Mutating a nanobody against ribosomal protein uS10

The target, small ribosomal subunit protein uS10, has the sequence: MAYKDTGKAPVEAEVAIHRIRITLTSRNVKSLEKVCADLIRGAKEKNLKVKGPVRMPTKTLRITTRKTPCGEGSKTWDRFQMRIHKRLIDLHSPSEIVKQITSISIEPGVEVEVTIADA

The starting nanobody has the sequence: QVQLQESGGGLVQAGGSLRLSCAASGRTGGLLYMGWFRQAPGKEREFVAAVDLRHGIRYNADSVKGRFTISRDNAKNTVSLQMNSLKPEDTAVYYCAASLIDSLKEGKFAYWGQGTQVTVSS

Folding the sequences together gives this model.
Amino acid sequence: MAYKDTGKAPVEAEVAIHRIRITLTSRNVKSLEKVCADLIRGAKEKNLKVKGPVRMPTKTLRITTRKTPCGEGSKTWDRFQMRIHKRLIDLHSPSEIVKQITSISIEPGVEVEVTIADA
Amino acid sequence: QVQLQESGGGLVQAGGSLRLSCAASGRTGGLLYMGWFRQAPGKEREFVAAVDLRHGIRYNADSVKGRFTISRDNAKNTVSLQMNSLKPEDTAVYYCAASLIDSLKEGKFAYWGQGTQVTVSS
């Protein structure tokens, strides 16, 4: 008579949805834009809503050194500039799906940092 | 088998900094992720940061973004967690963890260190 199987097995999102921000930086703007495009395409293929890329202000590093010894001026200085470009992409996704997207899209010279909210 | 050894914990005033290190030894060649979890008294263990050892991608929890930076030294099989602008809420036992599986879920990390205490006083 007694039937005890209530069947309350947790049917739940072991796949939790997180707010994800991907921060990409590179000295090579073409590589940066390619990685961003690949990430957005991958996100859309997985039916994720994606915002971005958002361009952040470019950080410019300036390095001043003396000219090489074969220079002729007595006080000539070389100035070298290095621009570091930064993009942000936001999405809502399980972290495992983001990991798949970012791993496929990696290029040398592009740094990728993933911030997981509500983790 | 992989053994993980944490170091660098301690007591620090709020606003201060600490650097944790985790050295991996043993059969480390199959590891895919190394990172840090923490457990405050009375709370569940939570993800802090990890690095993908193949691709160099760094993952962090939002609660520590901009304050904690994970890094690795491939030559030494070591990951470090630079913790800046520490808050009393960061007080916890910090565990190094490593995974052979391509997942960031806590349950998929097969190797764990013994933990190192970090205490942030006001």

The site comprises a target strand, Glu111 to Ala117, and a neighboring helix and loop, Ser95 to Ile106. Binder Arg58, Asn60 and Asp62 pair with the strand through backbone hydrogen bonds, while CDR3 meets target Glu96 and Lys99 on the helix. Numbering is sequential along each chain. All structures and effects come from comparing computed predictions, and none is measured. Each candidate derives from the best design so far, called the parent sequence.

(1) The first candidate changes Tyr33 to Val in CDR1, where the tyrosine rests against target Lys99. The mutation is predicted to help binding greatly, and this becomes the parent sequence. Valine only grazes the lysine, which gains a salt bridge to binder Asp52. Binder Asp102 trades a backbone hydrogen bond with that lysine for a hydrogen bond to target Ser103. The smaller side chain probably gives these polar groups room to settle.

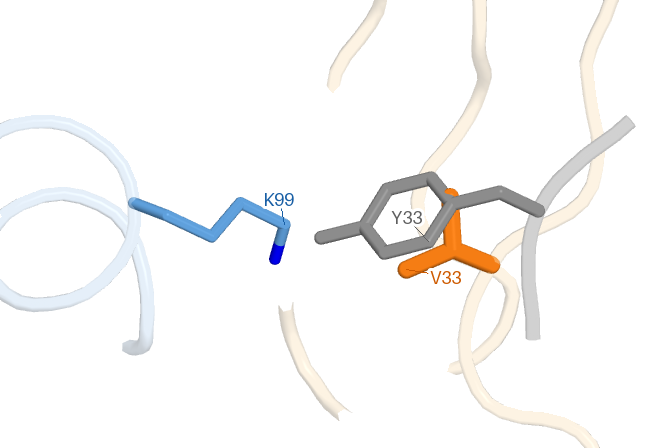
Tyr33 to Val beside target Lys99, with the old side chain gray, the new one orange and the target blue. Throughout, dashed lines are the polar contacts of just the one model drawn; the discussion ignores those that don't recur across predictions.

(2) Ser99 to Ala alters a CDR3 residue with no lasting target contact. With alanine in place, predicted binding is about the same as for the parent, which is retained. Alanine makes no lasting contact either, so the hydroxyl appears unimportant.

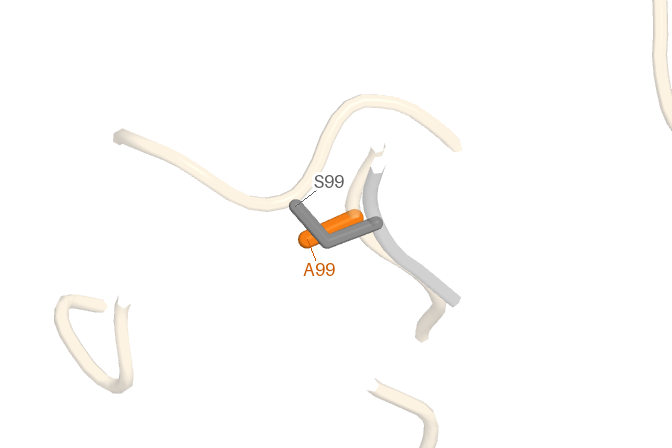
Binder Ser99 to Ala, with no target residue near enough to draw.

(3) Tyr59 to Phe, in CDR2, changes a residue that lies against target Lys99 and Val114 and hydrogen bonds to target Thr102. The modelled hold on the target is essentially unchanged, and tyrosine stays. Phenylalanine loses the hydrogen bond but keeps both packing contacts, suggesting that the hydroxyl adds little.

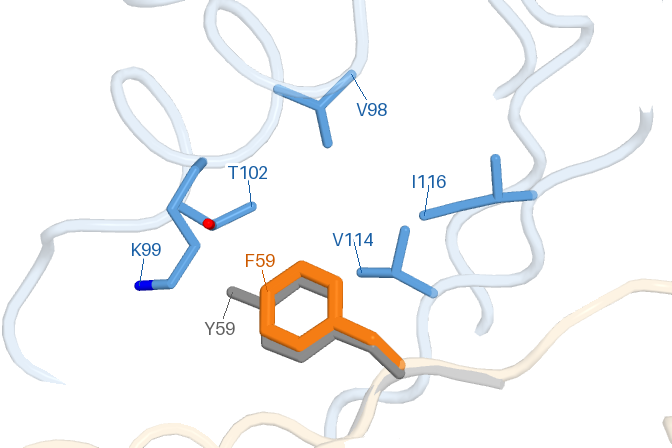
Tyr59 to Phe among target Val98, Lys99, Thr102, Val114 and Ile116.

(4) Tyr59 to Thr replaces the same ring, between target Lys99 and Val114, with a short polar side chain. Predicted binding deteriorates sharply, and the mutation is dropped. No reliable binding arrangement emerges, so new contacts cannot be assigned. Taken with phenylalanine, the result implies that the ring's bulk is needed to span helix and strand.

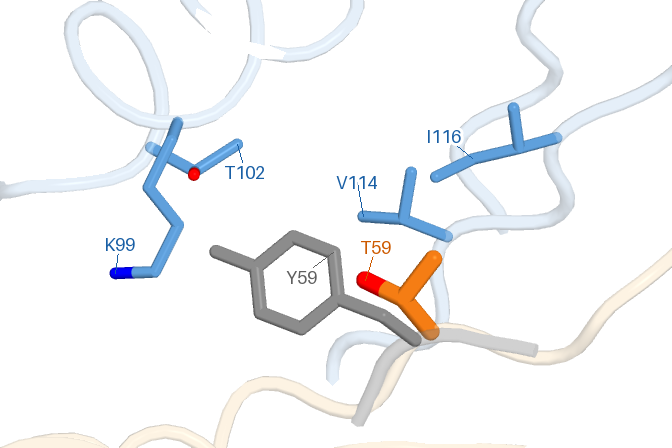
Tyr59 to Thr, overlaid on the parent's pose, with target Lys99, Thr102, Val114 and Ile116.

(5) This candidate combines Gly56 to His in CDR2 with Ser103 to Phe in CDR3. The glycine brushes target Val112, and the serine hydrogen bonds to target Glu96. Judged against the parent, the computed hold is looser, and neither mutation is kept. Histidine finds no stable contact, while phenylalanine merely leans on the glutamate. Depriving a carboxylate of a hydrogen bond may be costly, although replacing glycine could also contribute.

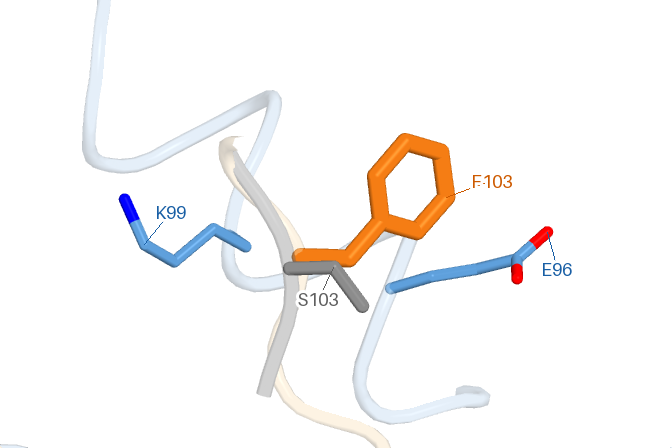
Binder Ser103 to Phe near target Glu96 and Lys99.

(6) Gly56 to Glu, beside target Val112, accompanies Asp102 to Glu in CDR3. The aspartate lies against target Lys99, forms a salt bridge with it and hydrogen bonds to target Ser103. Applied to the parent, the pair is predicted to disfavor binding strongly and is discarded. Both positions keep their contacts, which therefore do not explain the loss. Reduced backbone freedom or the longer acid might introduce strain.

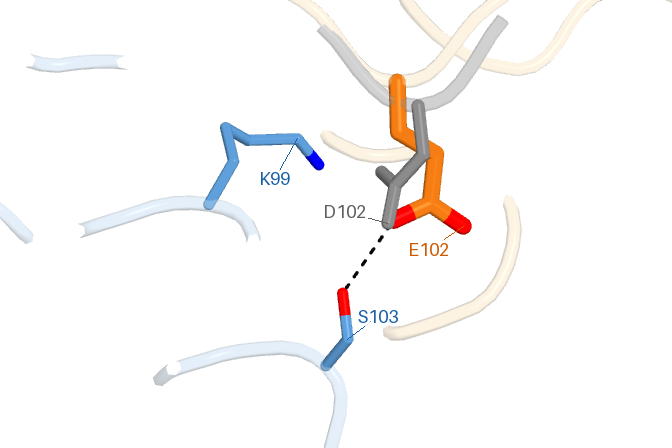
Asp102 to Glu with target Lys99 and Ser103.

(7) Asp52 to Ser changes the CDR2 residue that forms a salt bridge with target Lys99. The mutation seems neutral for predicted binding, so the parent stands. Serine scarcely reaches the lysine, while binder Leu104 gains a backbone hydrogen bond to target Glu96. This salt bridge appears dispensable, and is thus unlikely to explain the benefit of binder Val33 by itself.

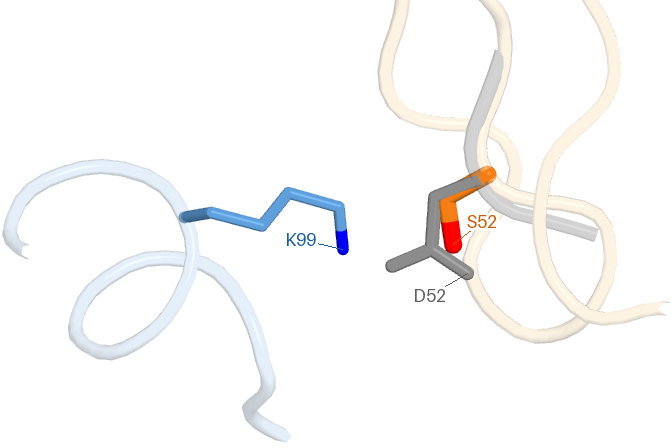
Asp52 to Ser beside target Lys99.

(8) Gly56 to Asp and Arg58 to Gln both lie in CDR2. The glycine lightly touches target Val112; the arginine forms a salt bridge with target Glu111 and backbone bonds with target Val112 and Val114. With both in place, predicted binding is much weaker, and the parent is retained. Glutamine preserves the backbone pairing but loses the salt bridge, aspartate has no steady partner, and binder Asp52 gains packing against target Lys99. Added negative charge near an acidic strand may be unfavorable, as may the loss of glycine.

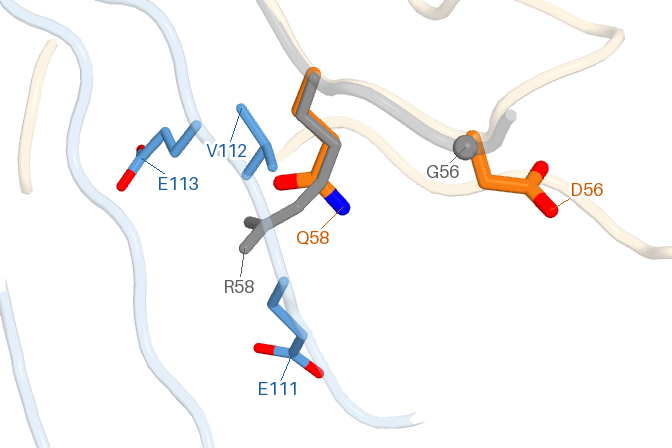
Arg58 to Gln and Gly56 to Asp along target Glu111, Val112 and Glu113.

(9) His55 to Leu, in CDR2, is paired with Asp102 to Tyr. The histidine touches target Ile104 and Ile106 and hydrogen bonds to the former's backbone; the aspartate engages target Lys99 and Ser103. The modelled hold loosens greatly, and the pair is dropped. The binder cannot be placed with confidence. Removing two polar anchors is a plausible cause, though their shares are unknown.

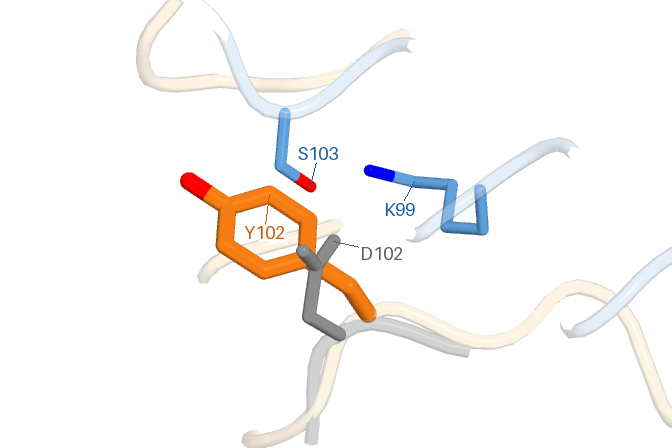
Asp102 to Tyr, overlaid on the parent's pose, with target Lys99 and Ser103.

(10) Asp102 to Ser changes only the partner of target Lys99 and Ser103. Predicted binding deteriorates markedly, so aspartate stays. Serine hydrogen bonds to the lysine, but the salt bridge, the packing and the bond to target Ser103 disappear. A small neutral group apparently cannot replace a carboxylate that serves two partners.

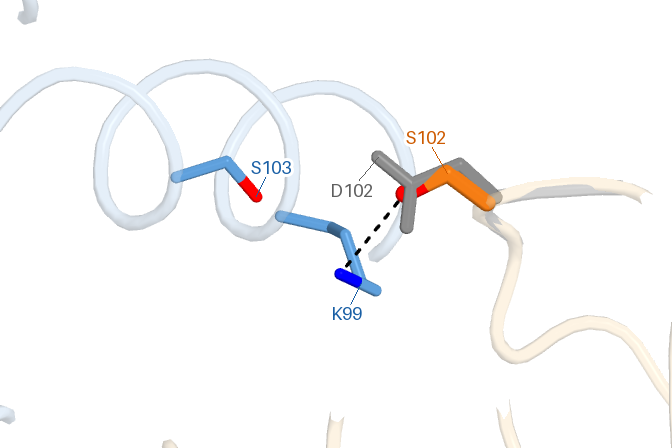
Asp102 to Ser, with the parent overlaid on the new pose, near target Lys99 and Ser103.

(11) Leu104 to Asn alters a CDR3 residue packed against target Lys99. Compared with the parent, the computed hold is far looser, and leucine is kept. The model yields no dependable pose. Leucine probably covers the hydrocarbon stem of the lysine, a role that suits a polar amide poorly.

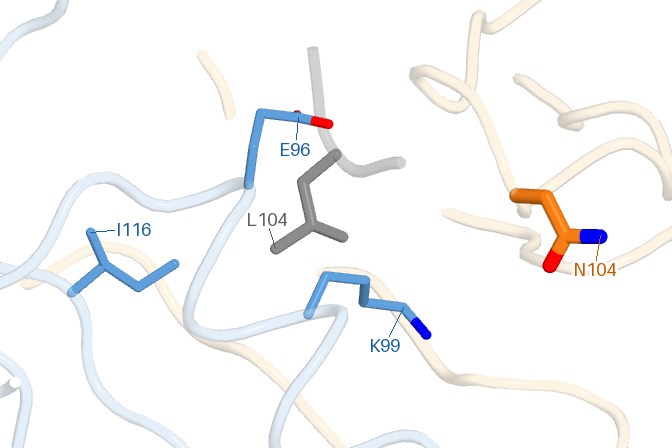
Leu104 to Asn, overlaid on the parent's pose, with target Glu96, Lys99 and Ile116.

(12) Val33 to Gln and binder Ser103 to Trp replace residues that, respectively, graze target Lys99 and hydrogen bond to target Glu96. Together they are predicted to disfavor binding and are not adopted. Glutamine hydrogen bonds to the lysine, and tryptophan rests on the glutamate. However, binder Asp52 loses its salt bridge, binder Asp102 its bond to target Ser103, and binder Lys105 its packing against target Glu96. Either larger side chain may disturb its neighbors.

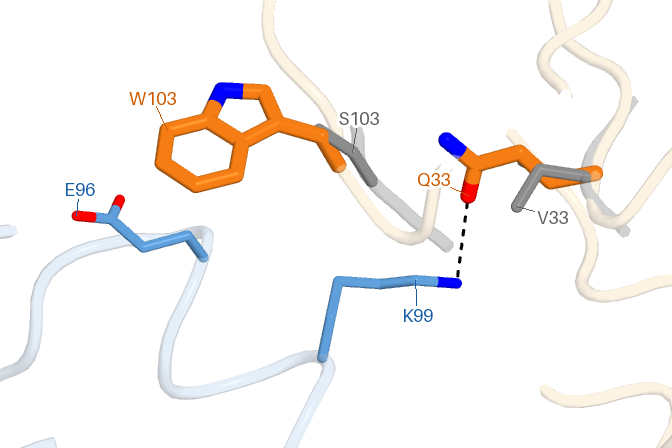
Binder Ser103 to Trp and Val33 to Gln with target Glu96 and Lys99.

(13) His55 to Arg is combined with Lys105 to Leu in CDR3. The histidine contacts target Ile104 and Ile106, while the lysine meets target Glu96 through packing and a backbone hydrogen bond. The pair is predicted to help binding and becomes the parent sequence. Arginine keeps the hydrogen bond to the target Ile104 backbone and now lies against target Ser103, despite approaching the like charge of target Lys99. Leucine retains only the packing. These contacts do not clearly explain the gain, and neither mutation can be credited alone.

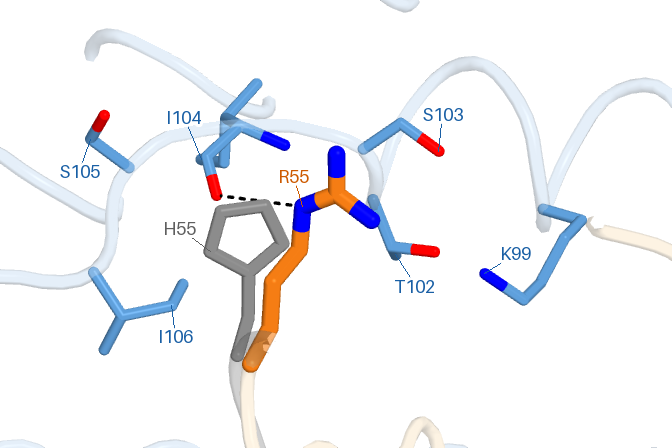
His55 to Arg beside target Lys99 and Thr102 through Ile106.

(14) Asp102 to Leu places a nonpolar group where the acid engages target Lys99 and Ser103. With leucine in place, predicted binding is much weaker than for the new parent, which stands. Leucine hardly meets the lysine, and binder Asp52 also loses its salt bridge. Binder Arg55 no longer crowds the lysine and bonds to the target Thr102 backbone, but this seemingly cannot repay the lost charge pairing.

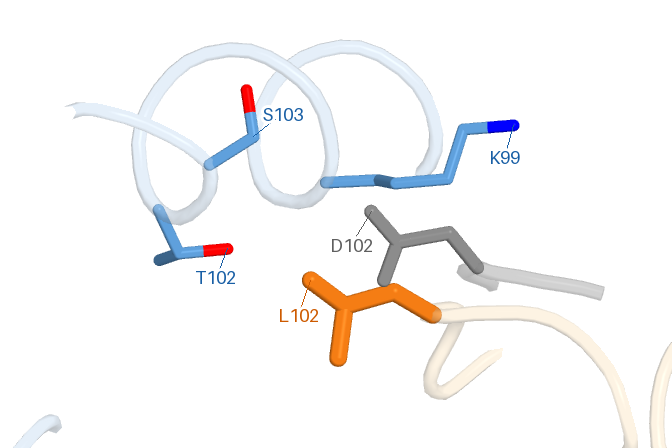
Asp102 to Leu with target Lys99, Thr102 and Ser103.

(15) Arg55 to Trp and Arg58 to Ser replace two CDR2 arginines, the first touching target Ser103 and Ile104, the second target Glu111, Val112 and Val114. The modelled hold loosens greatly, and both mutations are rejected. The binder sits differently, with tryptophan against target Lys49, Val50, Lys51 and His92, and serine making a backbone hydrogen bond with target Arg21. One or both arginines probably help set the original orientation.

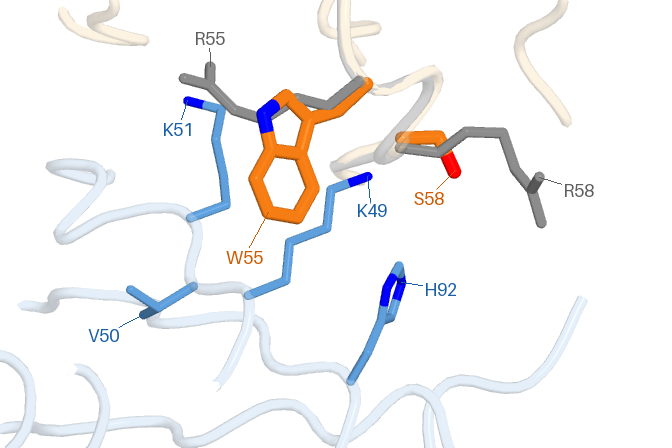
Arg55 to Trp and Arg58 to Ser, with the parent overlaid on the new pose, and target Lys49, Val50, Lys51 and His92.

The best design is candidate 13, carrying Tyr33 to Val, His55 to Arg and Lys105 to Leu. It is predicted to bind far better than the starting nanobody.

Its sequence is: QVQLQESGGGLVQAGGSLRLSCAASGRTGGLLVMGWFRQAPGKEREFVAAVDLRRGIRYNADSVKGRFTISRDNAKNTVSLQMNSLKPEDTAVYYCAASLIDSLLEGKFAYWGQGTQVTVSS

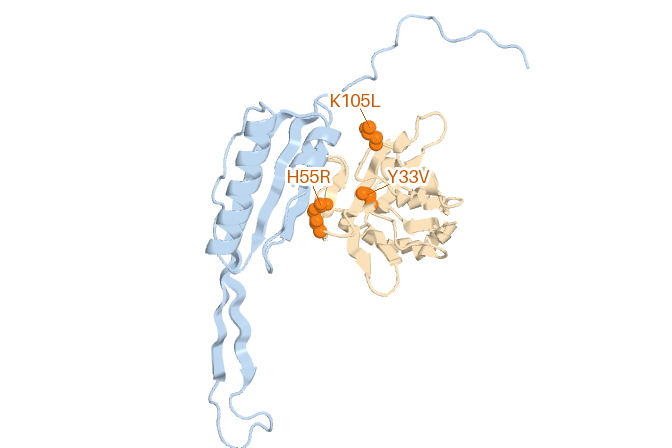
The final complex, with the target pale blue, the binder pale orange and the mutated side chains as orange spheres.

The predictions favor a binder that pairs with the target strand through positions 58, 60 and 62 while surrounding target Lys99. Around that lysine, they favor aspartate at binder position 102, an aromatic ring at 59, leucine at 104 and a compact valine at 33. The acid at 52 and the hydroxyls at binder positions 59 and 99 appear optional. Evidence from paired mutations, which is less specific, supports binder Arg55 with Leu105, along with Gly56, Arg58 opposite target Glu111, and a serine hydrogen bonding to target Glu96. The changes to avoid are removing the charge at binder position 102, the ring at 59 or the nonpolar side chain at 104 and, less certainly, replacing Gly56 or placing a bulky aromatic at 103.